# Minibinder substitutions against a Thermotogota cysteine methyltransferase

A phenylalanine on a helix, with an arginine one turn before it and a lysine one turn after, marks this site on a cysteine methyltransferase from Thermotogota. The binder is a helical miniprotein of 91 residues. All structures and outcomes here come from computation, with none measured by experiment.

Target sequence: MEKFFVNVEIGSIILYVEDNKVTKIKLSNKIEEEEEETQDNIFTQQIIEYLNGNRKKLDFNVKISGGKVFKKIWDFVKNIPYGQTMTYGEIAKKLDVNPRVVGFAMNKNQLPIYIPCHRVIGKNNIGGFNSDLKWKKYLLELEKNTNWR

Starting binder sequence: DEEAREKFNDAFEEFLMKAVKKHPGLTMREAMYLRAGFKKLPSLEESKRQMEEDLNLSPEELQAKIEEARKRFAEELAEELEGVNDNAGRQ

Co-folded model of the target and the binder:
């Protein structure tokens, strides 16, 4: 298993890679201190492009583990446009599933940003997140600020 | 085995679809503790049978089963961390 990262103001985006596929993305509160040259690859480049507003969707190879119900939800969430959000209830209604099952799928997402679960919010609140909630706020604000270009 | 893992995931997700109606307070973490009770690799058919049994428990019975599983998981995790990190300075 290889590990790569991209640092931001609030921590790091860590990519876990096996057989040239990203198997996990971790949103860490810790800034990584490794050399820049070890982080120059197609995976980190796409993350950097996303952070700069030059890429709206990640399309590198991934390995997604889950059943048909969760994969259906994740596939739908992948198509929520950059800078937009949907509620758990709206997704549940669209896919004919219970809103709590949508929440379970967001909790189980091992590939945040690639499957943009930060774009799924509560009706009257930001909702939960599978990492520190400051990351959800950070990603939503990032997309809001670059969406007008 | 990728196909076998997908079938287990399907069964668990179908269980979740039913469980949210039968046990409205059930969290994802609690549901995962029920799944973690499969320490050895049970057959898919046995896993489905156990999940169906769980759906038919009273709320009190289900919560007791979840709490038992949570305690076992916590004990196993604590033993692993202390055993690995603490050979020379046991506390």
């Amino acid at each position: 298993m290889e590990k790569f990262f991209v640092n931001v103001e609030i921590g790091s985006i860590i990519l876990y890679v096996e057989d040239n596929k990203v198997t996990k993305i971790k949103l860490s509160n810790k800034i990584e201190e490794e050399e820049e040259e070890t982080q120059d690859n197609i995976f980190t480049q796409q993350i950097i492009e996303y952070l700069n507003g030059n890429r709206k969707k990640l399309d590198f190879n991934v390995k997604i583990s889950g059943g048909k119900v969760f994969k259906k939800i994740w596939d739908f969430v992948k198509n929520i446009p950059y800078g937009q959000t949907m509620t758990y209830g709206e997704i549940a209604k669209k896919l004919d599933v219970n809103p709590r099952v949508v929440g379970f799928a967001m909790n189980k997402n091992q590939l945040p940003i690639y499957i943009p679960c930060h774009r799924v919010i509560g009706k009257n609140n930001i909702g939960g997140f599978n990492s520190d909630l400051k990351w959800k706020k950070y990603l939503l604000e990032l997309e809001k600020n670059t969406n007008w270009r | 085995d990728e196909e076998a893992r997908e079938k287990f995931n399907d069964a668990f997700e179908e269980f979740l679809m039913k469980a949210v109606k039968k046990h409205p307070g059930l969290t994802m973490r609690e549901a995962m503790y029920l799944r973690a009770g499969f320490k050895k690799l049970p057959s898919l058919e046995e896993s489905k049978r156990q999940m169906e049994e769980d759906l038919n428990l009273s709320p009190e019975e289900l919560q007791a089963k979840i709490e038992e599983a949570r305690k076992r998981f916590a004990e196993e995790l604590a033993e692993e961390l202390e055993g690995v990190n603490d050979n020379a300075g046991r506390q």

The phenylalanine is the target's Phe104, flanked by Arg100 and Lys108. The binder's first helix lies across the target from Gly66 and Phe70 to Val101 and Phe104, and a loop leads from there into its second helix. Each round is compared with the parent sequence, meaning the best design up to that point.

## Round 1: glutamate in place of Arg35, histidine in place of Ala69

Neither Arg35, in the binder's second helix, nor Ala69, in its fourth, has a steady contact with the target. The pair of substitutions is predicted to diminish binding greatly and is dropped. The new residues make no steady contact either, but the binder shifts, and its Glu2, Val20 and Met28 part from the target's Lys63, Phe104 and Lys108, respectively. The effect appears to be indirect.

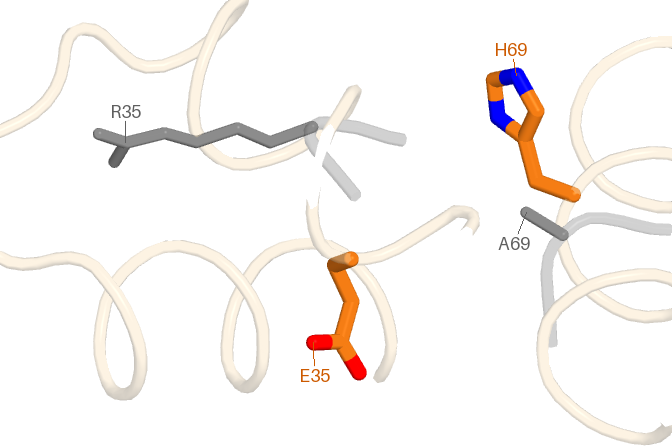
Glutamate in place of Arg35 and histidine in place of Ala69, with old side chains gray and new ones orange; target residues, blue in close-ups, are too distant to appear here. The close-ups each come from a single predicted structure, whose polar contacts are dashed; the text counts only contacts that most of the models share.

## Round 2: valine in place of Glu6

Glu6, in the binder's first helix, only grazes the target's Gly66 and Lys71. Valine is predicted to diminish binding sharply, so glutamate stays. The variant cannot be placed reliably on the target. Losing a negative charge near Lys71 may matter, as may valine's poor fit to helices.

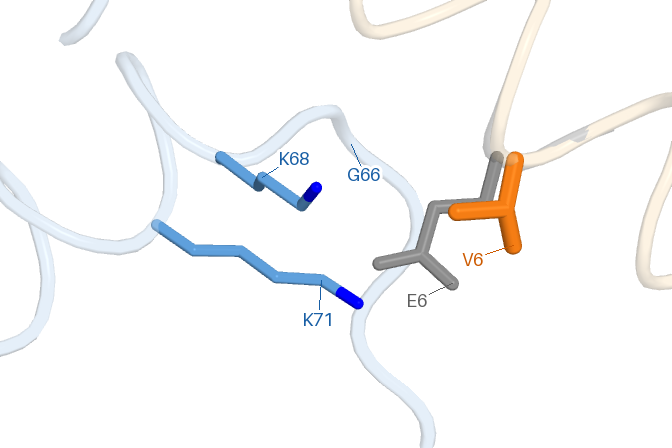
Valine in place of Glu6, overlaid on the parent pose beside target Gly66, Lys68 and Lys71.

## Round 3: histidine in place of Glu6, valine in place of Leu26

The binder's Glu6 now changes together with Leu26, a loop residue whose backbone hydrogen-bonds to the target's Arg100. Predicted binding is much diminished, and both substitutions are discarded. No dependable pose emerges. The result fits a role for the charge at position 6, although the loop change could also be responsible.

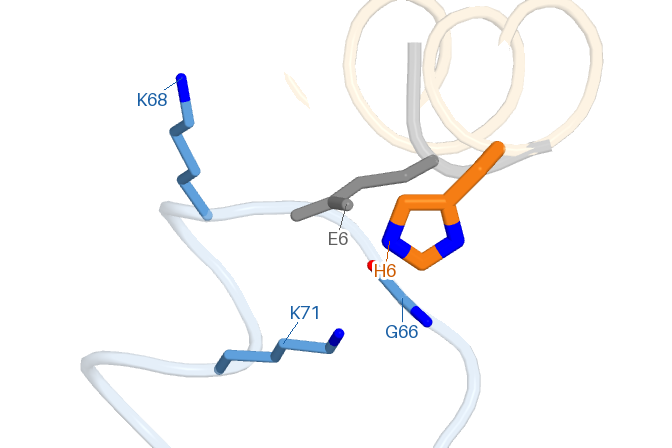
Histidine in place of Glu6, overlaid on the parent pose with target Gly66, Lys68 and Lys71.

## Round 4: aspartate in place of Asn9

Asn9, in the binder's first helix, rests against the target's Gly66. Aspartate leaves predicted binding about the same and is not adopted. Being similar in shape, it keeps that contact, while the neighboring Asp10 trades packing against the target's Lys68 for a salt bridge with it.

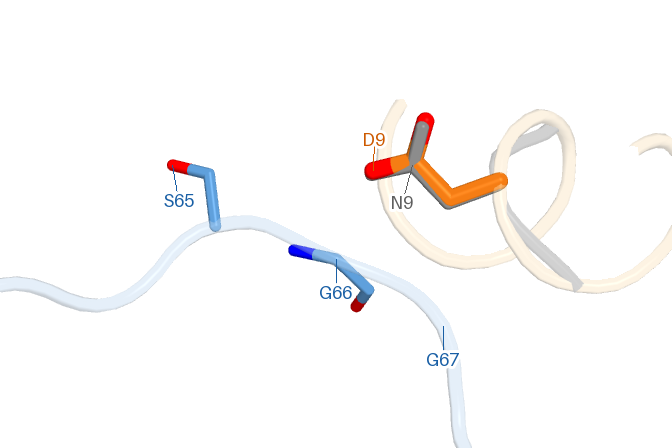
Aspartate in place of Asn9, near target Ser65, Gly66 and Gly67.

## Round 5: arginine in place of Val20, tryptophan in place of Leu26

Val20, in the binder's first helix, nestles among the target's Asn98, Arg100, Val101 and Phe104, while the binder's Leu26 backbone bonds to Arg100. These substitutions are predicted to diminish binding severely, and the parent sequence stands. The model gives no trustworthy placement. Both side chains grow, which suggests crowding, and arginine would bring positive charge close to Arg100.

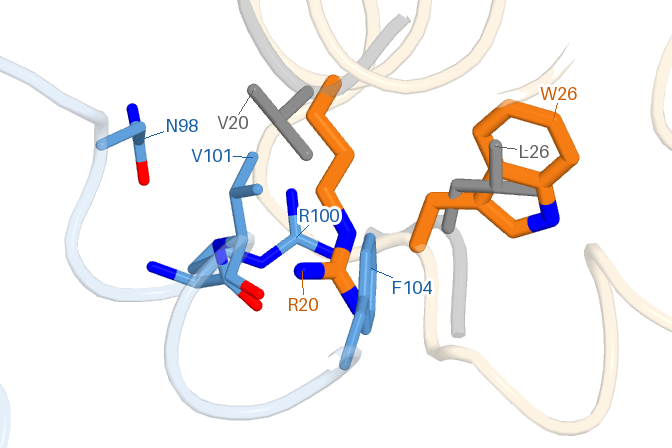
Arginine in place of Val20 and tryptophan in place of Leu26, overlaid on the parent pose with target Asn98, Arg100, Val101 and Phe104.

## Round 6: glutamate in place of Met28

Met28, in the binder's second helix, lies against the target's Phe70, Phe104 and Lys108. Glutamate is predicted to boost binding greatly, and this variant becomes the parent sequence.

In a shifted pose, Glu28 forms a salt bridge with the target's Arg100 and touches Gly103, Phe104 and Asn107. The binder's Glu80 also pairs with the target's Lys108. The new contacts plausibly outweigh two like-charge approaches, of binder Arg35 to Lys108 and binder Arg90 to Arg100.

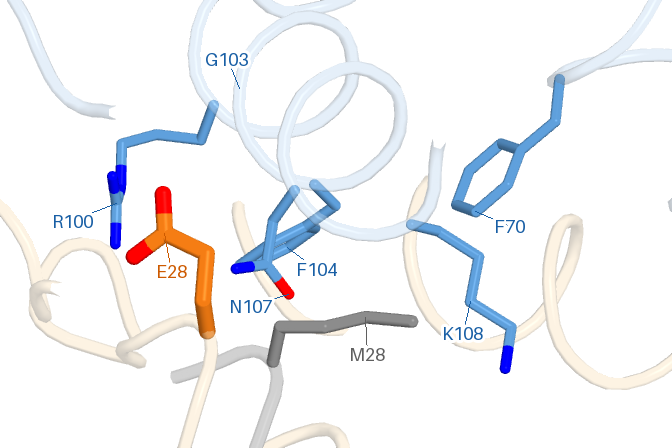
Glutamate in place of Met28, among target Phe70, Arg100, Phe104, Asn107 and Lys108.

## Round 7: isoleucine in place of Leu16, threonine in place of Ala88

The binder's Leu16, in the first helix, meets the target's Phe70 and Phe104, and its loop residue Ala88 brushes the target's Gly127 and Gly128. Together the substitutions diminish predicted binding by a wide margin and are set aside. The pose is uncertain. Isoleucine branches nearer the backbone and may fit the two rings less well, but its effect cannot be separated from threonine's.

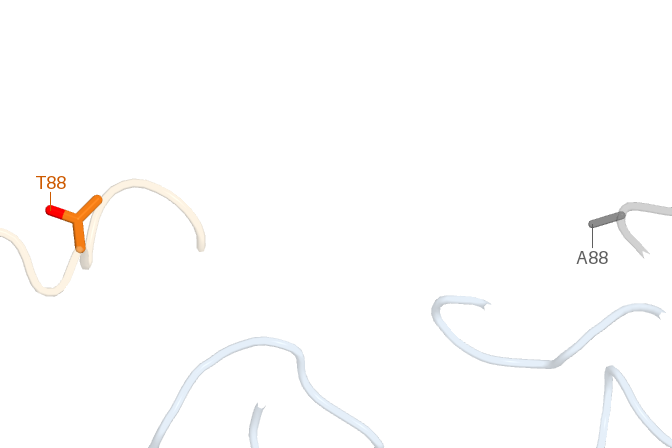
Threonine in place of Ala88, overlaid on the parent pose with no target residue near enough to draw.

## Round 8: glutamate in place of Met32, aspartate in place of Asn85

Met32, in the binder's second helix, lightly contacts the target's Asn107, and Asn85, in the binder's tail, skims the target's Phe129 and Leu133. Predicted binding is essentially unchanged, so the parent sequence remains. Glu32 forms a salt bridge with the target's Lys108, while Asp85 has no steady partner. The binder's Glu80 loses its own bridge to Lys108, so one pairing may simply replace another.

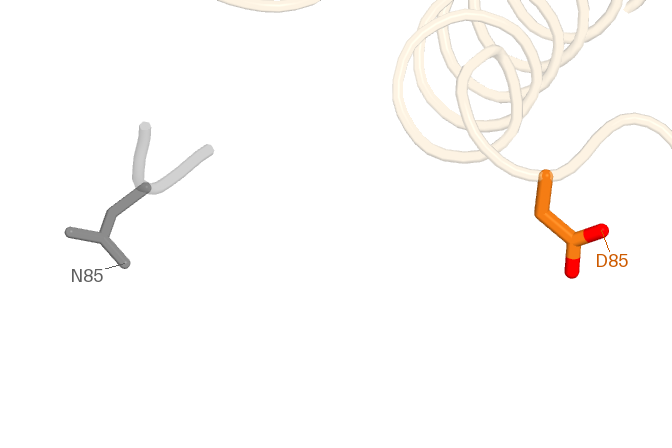
Aspartate in place of Asn85, with the old binder overlaid on the new pose and no target residue in range.

## Round 9: aspartate in place of Asn9, alongside Glu28

In the current parent sequence, Asn9 still sits against the target's Gly66. Aspartate again makes little difference to predicted binding and is left out. The Gly66 contact persists, suggesting that either amide or acid serves, although the bridge from binder Glu80 to target Lys108 disappears.

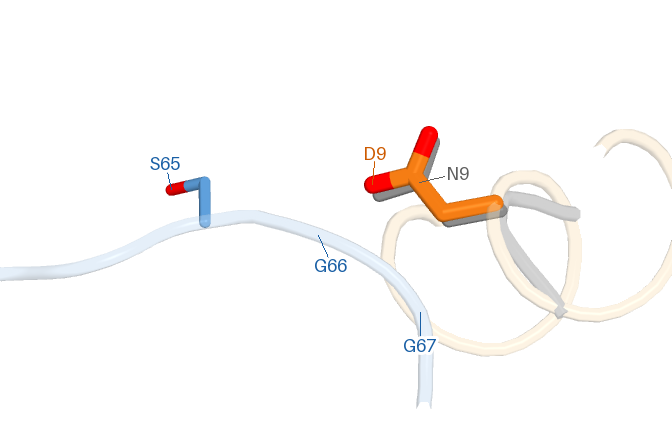
Aspartate in place of Asn9, beside target Ser65, Gly66 and Gly67.

## Round 10: arginine in place of Glu13

Glu13, in the binder's first helix, fits against the target's Gly67, Val69 and Phe70 and hydrogen-bonds to their backbone. Arginine is predicted to diminish binding drastically and is rejected. No credible pose is found. A target helix begins here, and its exposed backbone NH groups probably need an acceptor such as carboxylate, whereas arginine offers donors and a positive charge.

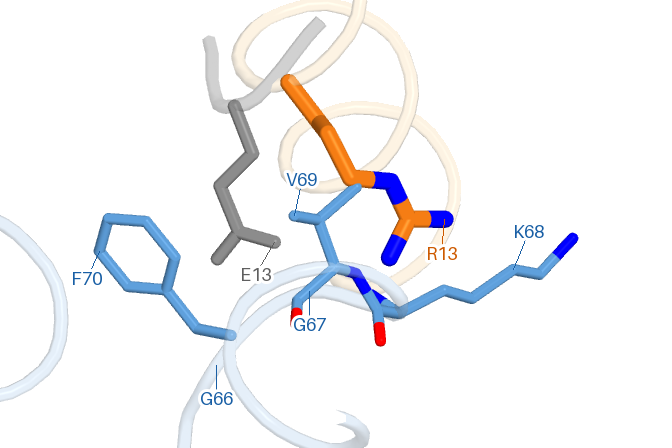
Arginine in place of Glu13, overlaid on the parent pose with target Gly66 through Phe70.

## Round 11: tyrosine in place of Glu28

The binder's Glu28 pairs with the target's Arg100 and touches Gly103, Phe104 and Asn107. Tyrosine is predicted to diminish binding, so glutamate is retained. The ring reaches the target's Phe70, Phe104, Asn107 and Lys108 as the pose shifts. That packing apparently fails to repay the loss of two salt bridges, the one to Arg100 and the one from binder Glu80 to Lys108.

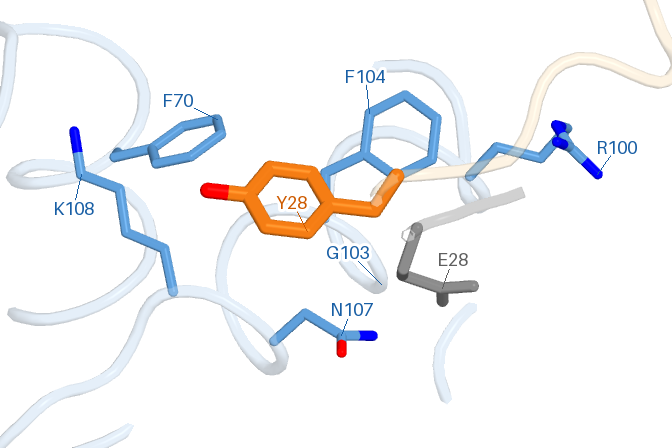
Tyrosine in place of Glu28, among target Phe70, Arg100, Phe104, Asn107 and Lys108.

## Round 12: alanine in place of Met17, phenylalanine in place of Leu26

Met17, in the binder's first helix, covers the target's Val97 and Val101. The binder's Leu26 touches the target's Phe104 as well as bonding to Arg100. Binding is predicted to diminish steeply, and neither substitution is kept. With no reliable pose to inspect, lost hydrophobic contact at position 17 and excess bulk at position 26 both remain possible causes.

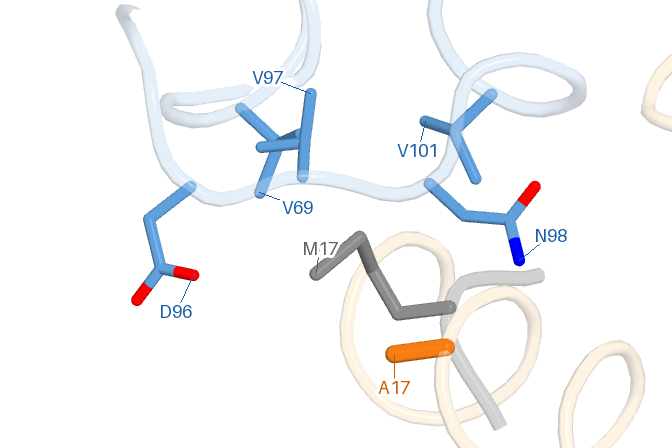
Alanine in place of Met17, overlaid on the parent pose near target Val69, Val97 and Val101.

## Round 13: phenylalanine in place of Glu28, aspartate in place of Asn85

The binder's Glu28 bridges to the target's Arg100 beside Phe104, while its Asn85 has only glancing contact with the target's Phe129 and Leu133. This combination is predicted to boost binding, and both substitutions enter the parent sequence.

Phe28 lies against the target's Phe104, Asn107 and Lys108, and Asp85 against its Gly128. The binder's Met32 gains contact with Lys108. Phenylalanine lacks tyrosine's hydroxyl and may therefore fit without moving the binder or breaking the Glu80 salt bridge. Neither substitution is tested alone, however, so the credit belongs to the pair.

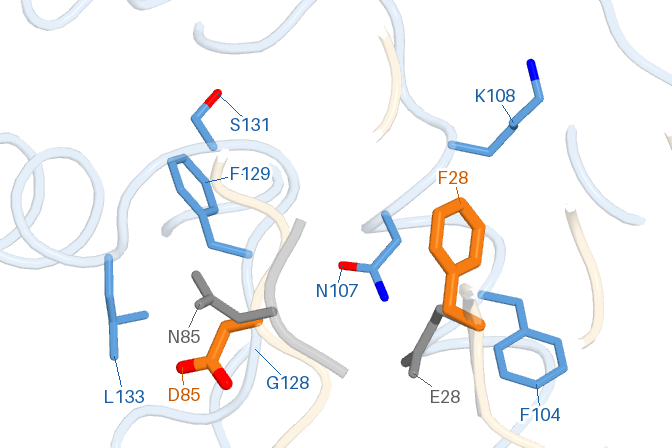
Phenylalanine in place of Glu28 and aspartate in place of Asn85, with target Phe104, Asn107, Lys108, Gly128 and Phe129.

## Round 14: tyrosine in place of Asp10, isoleucine in place of Phe28

Asp10, in the binder's first helix, touches the target's Lys68 and hydrogen-bonds to its backbone. The binder's Phe28 spans the target's Phe104, Asn107 and Lys108. Replacing both is predicted to diminish binding heavily, and the variant is dropped. Tyr10 still touches Lys68 but lacks the hydrogen bond, and Ile28 reaches only the target's Gly103. The pose shifts and the binder's Met17, Val20 and Met32 each lose a contact, suggesting a broadly loosened interface.

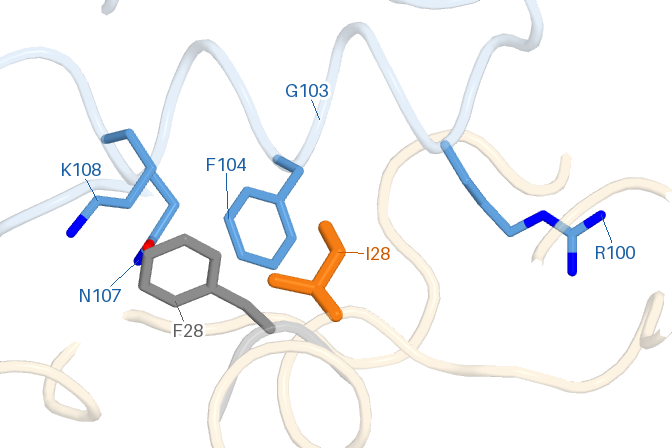
Isoleucine in place of Phe28, near target Arg100, Gly103, Phe104, Asn107 and Lys108.

## Round 15: methionine in place of Thr27

Thr27, just before the binder's second helix, makes only faint contact with the target's Arg100 and Phe104. Methionine greatly diminishes predicted binding, so threonine stays. Its contacts are equally faint and do not explain the result. Elsewhere, binder Phe28 gains the target's Phe70, while binder Met32 and Glu80 lose Lys108. Threonine often caps the start of a helix, so its role may be structural.

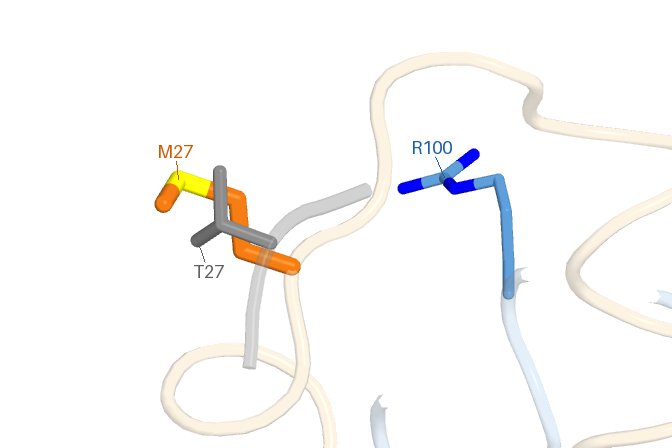
Methionine in place of Thr27, beside target Arg100.

## Round 16: glutamine in place of Gly83, threonine in place of Gln91

In the binder's tail, Gly83 grazes the target's Ser131 and Asp132, and Gln91 hydrogen-bonds to the target's Asn125. Predicted binding holds about level, and the parent sequence is kept. Gln83, Val84 and Thr91 now meet the target's Ser131, Asn107 and Pro99, respectively. The tail seems able to exchange contacts at little cost.

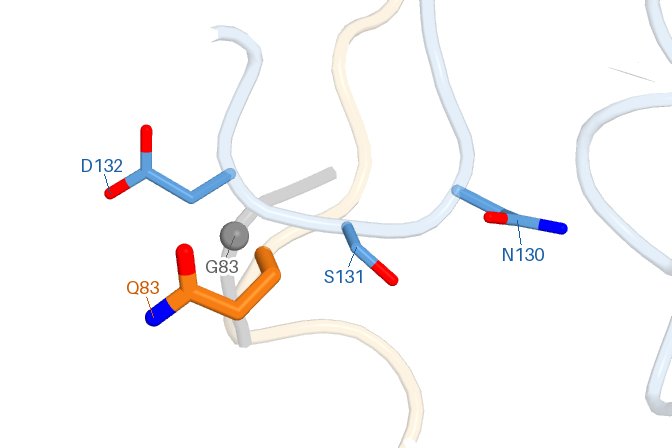
Glutamine in place of Gly83, near target Asn130, Ser131 and Asp132.

## Round 17: glutamine in place of Glu79

Glu79, in the binder's fourth helix, forms a salt bridge with Lys26 on a target strand. Glutamine has no appreciable effect on predicted binding and is not carried forward. It scarcely reaches the lysine, and binder Arg5 comes near the like-charged target Lys63. The lost bridge probably contributes little, as is common for ion pairs exposed to water.

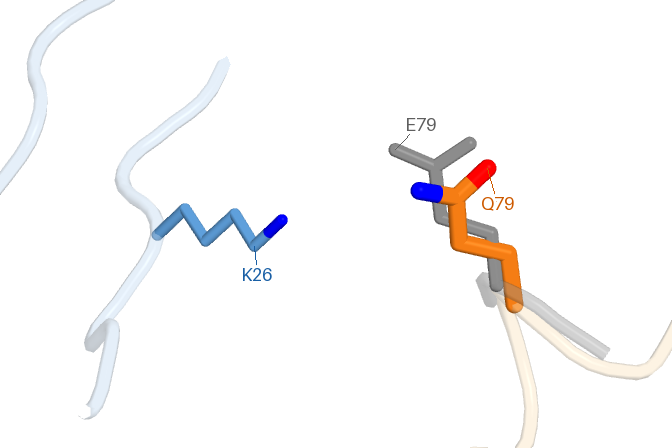
Glutamine in place of Glu79, beside target Lys26.

## The resulting design and the target's preferences

The best design is the variant from round 13, which has phenylalanine in place of the starting Met28 and aspartate in place of Asn85. Together they are predicted to boost binding greatly over the start, and the interface is modelled with confidence.

Final binder sequence: DEEAREKFNDAFEEFLMKAVKKHPGLTFREAMYLRAGFKKLPSLEESKRQMEEDLNLSPEELQAKIEEARKRFAEELAEELEGVDDNAGRQ

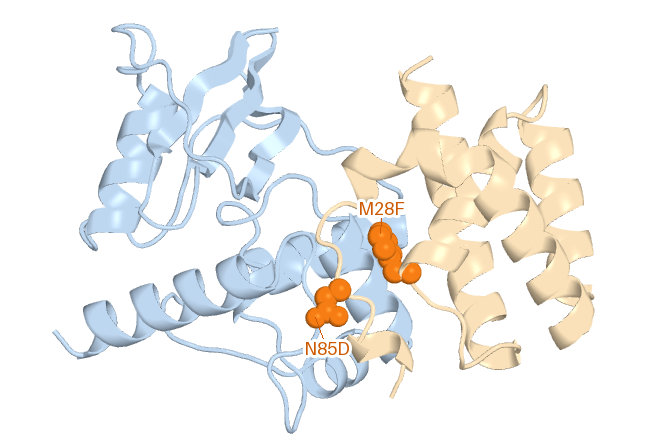
The whole final complex, with the target pale blue, the binder pale orange and side chains that differ from the start as orange spheres.

The predictions favor a first helix that offers both acidic and hydrophobic side chains. The binder's Asp10 and Glu13 hydrogen-bond to the target backbone from Gly67 to Phe70, and its Glu6 pairs with the target's Lys71. Its Leu16, Met17 and Val20 cover the target's Phe70, Val97, Val101 and Phe104, while the backbone of its Pro24 and Leu26 holds the target's Arg100. At binder position 28, phenylalanine against the target's Phe104 fares best, in company with Asp85, followed by glutamate paired with Arg100.

The predictions argue against arginine at binder position 13, valine at 6 and methionine at 27, and rank tyrosine below glutamate at 28. Changes at 10, 16, 17, 20 and 26, and isoleucine at 28, also fare badly, though only double substitutions test them. Positions 9, 32, 79, 83 and 91 appear to tolerate the substitutions tried, without a predicted gain.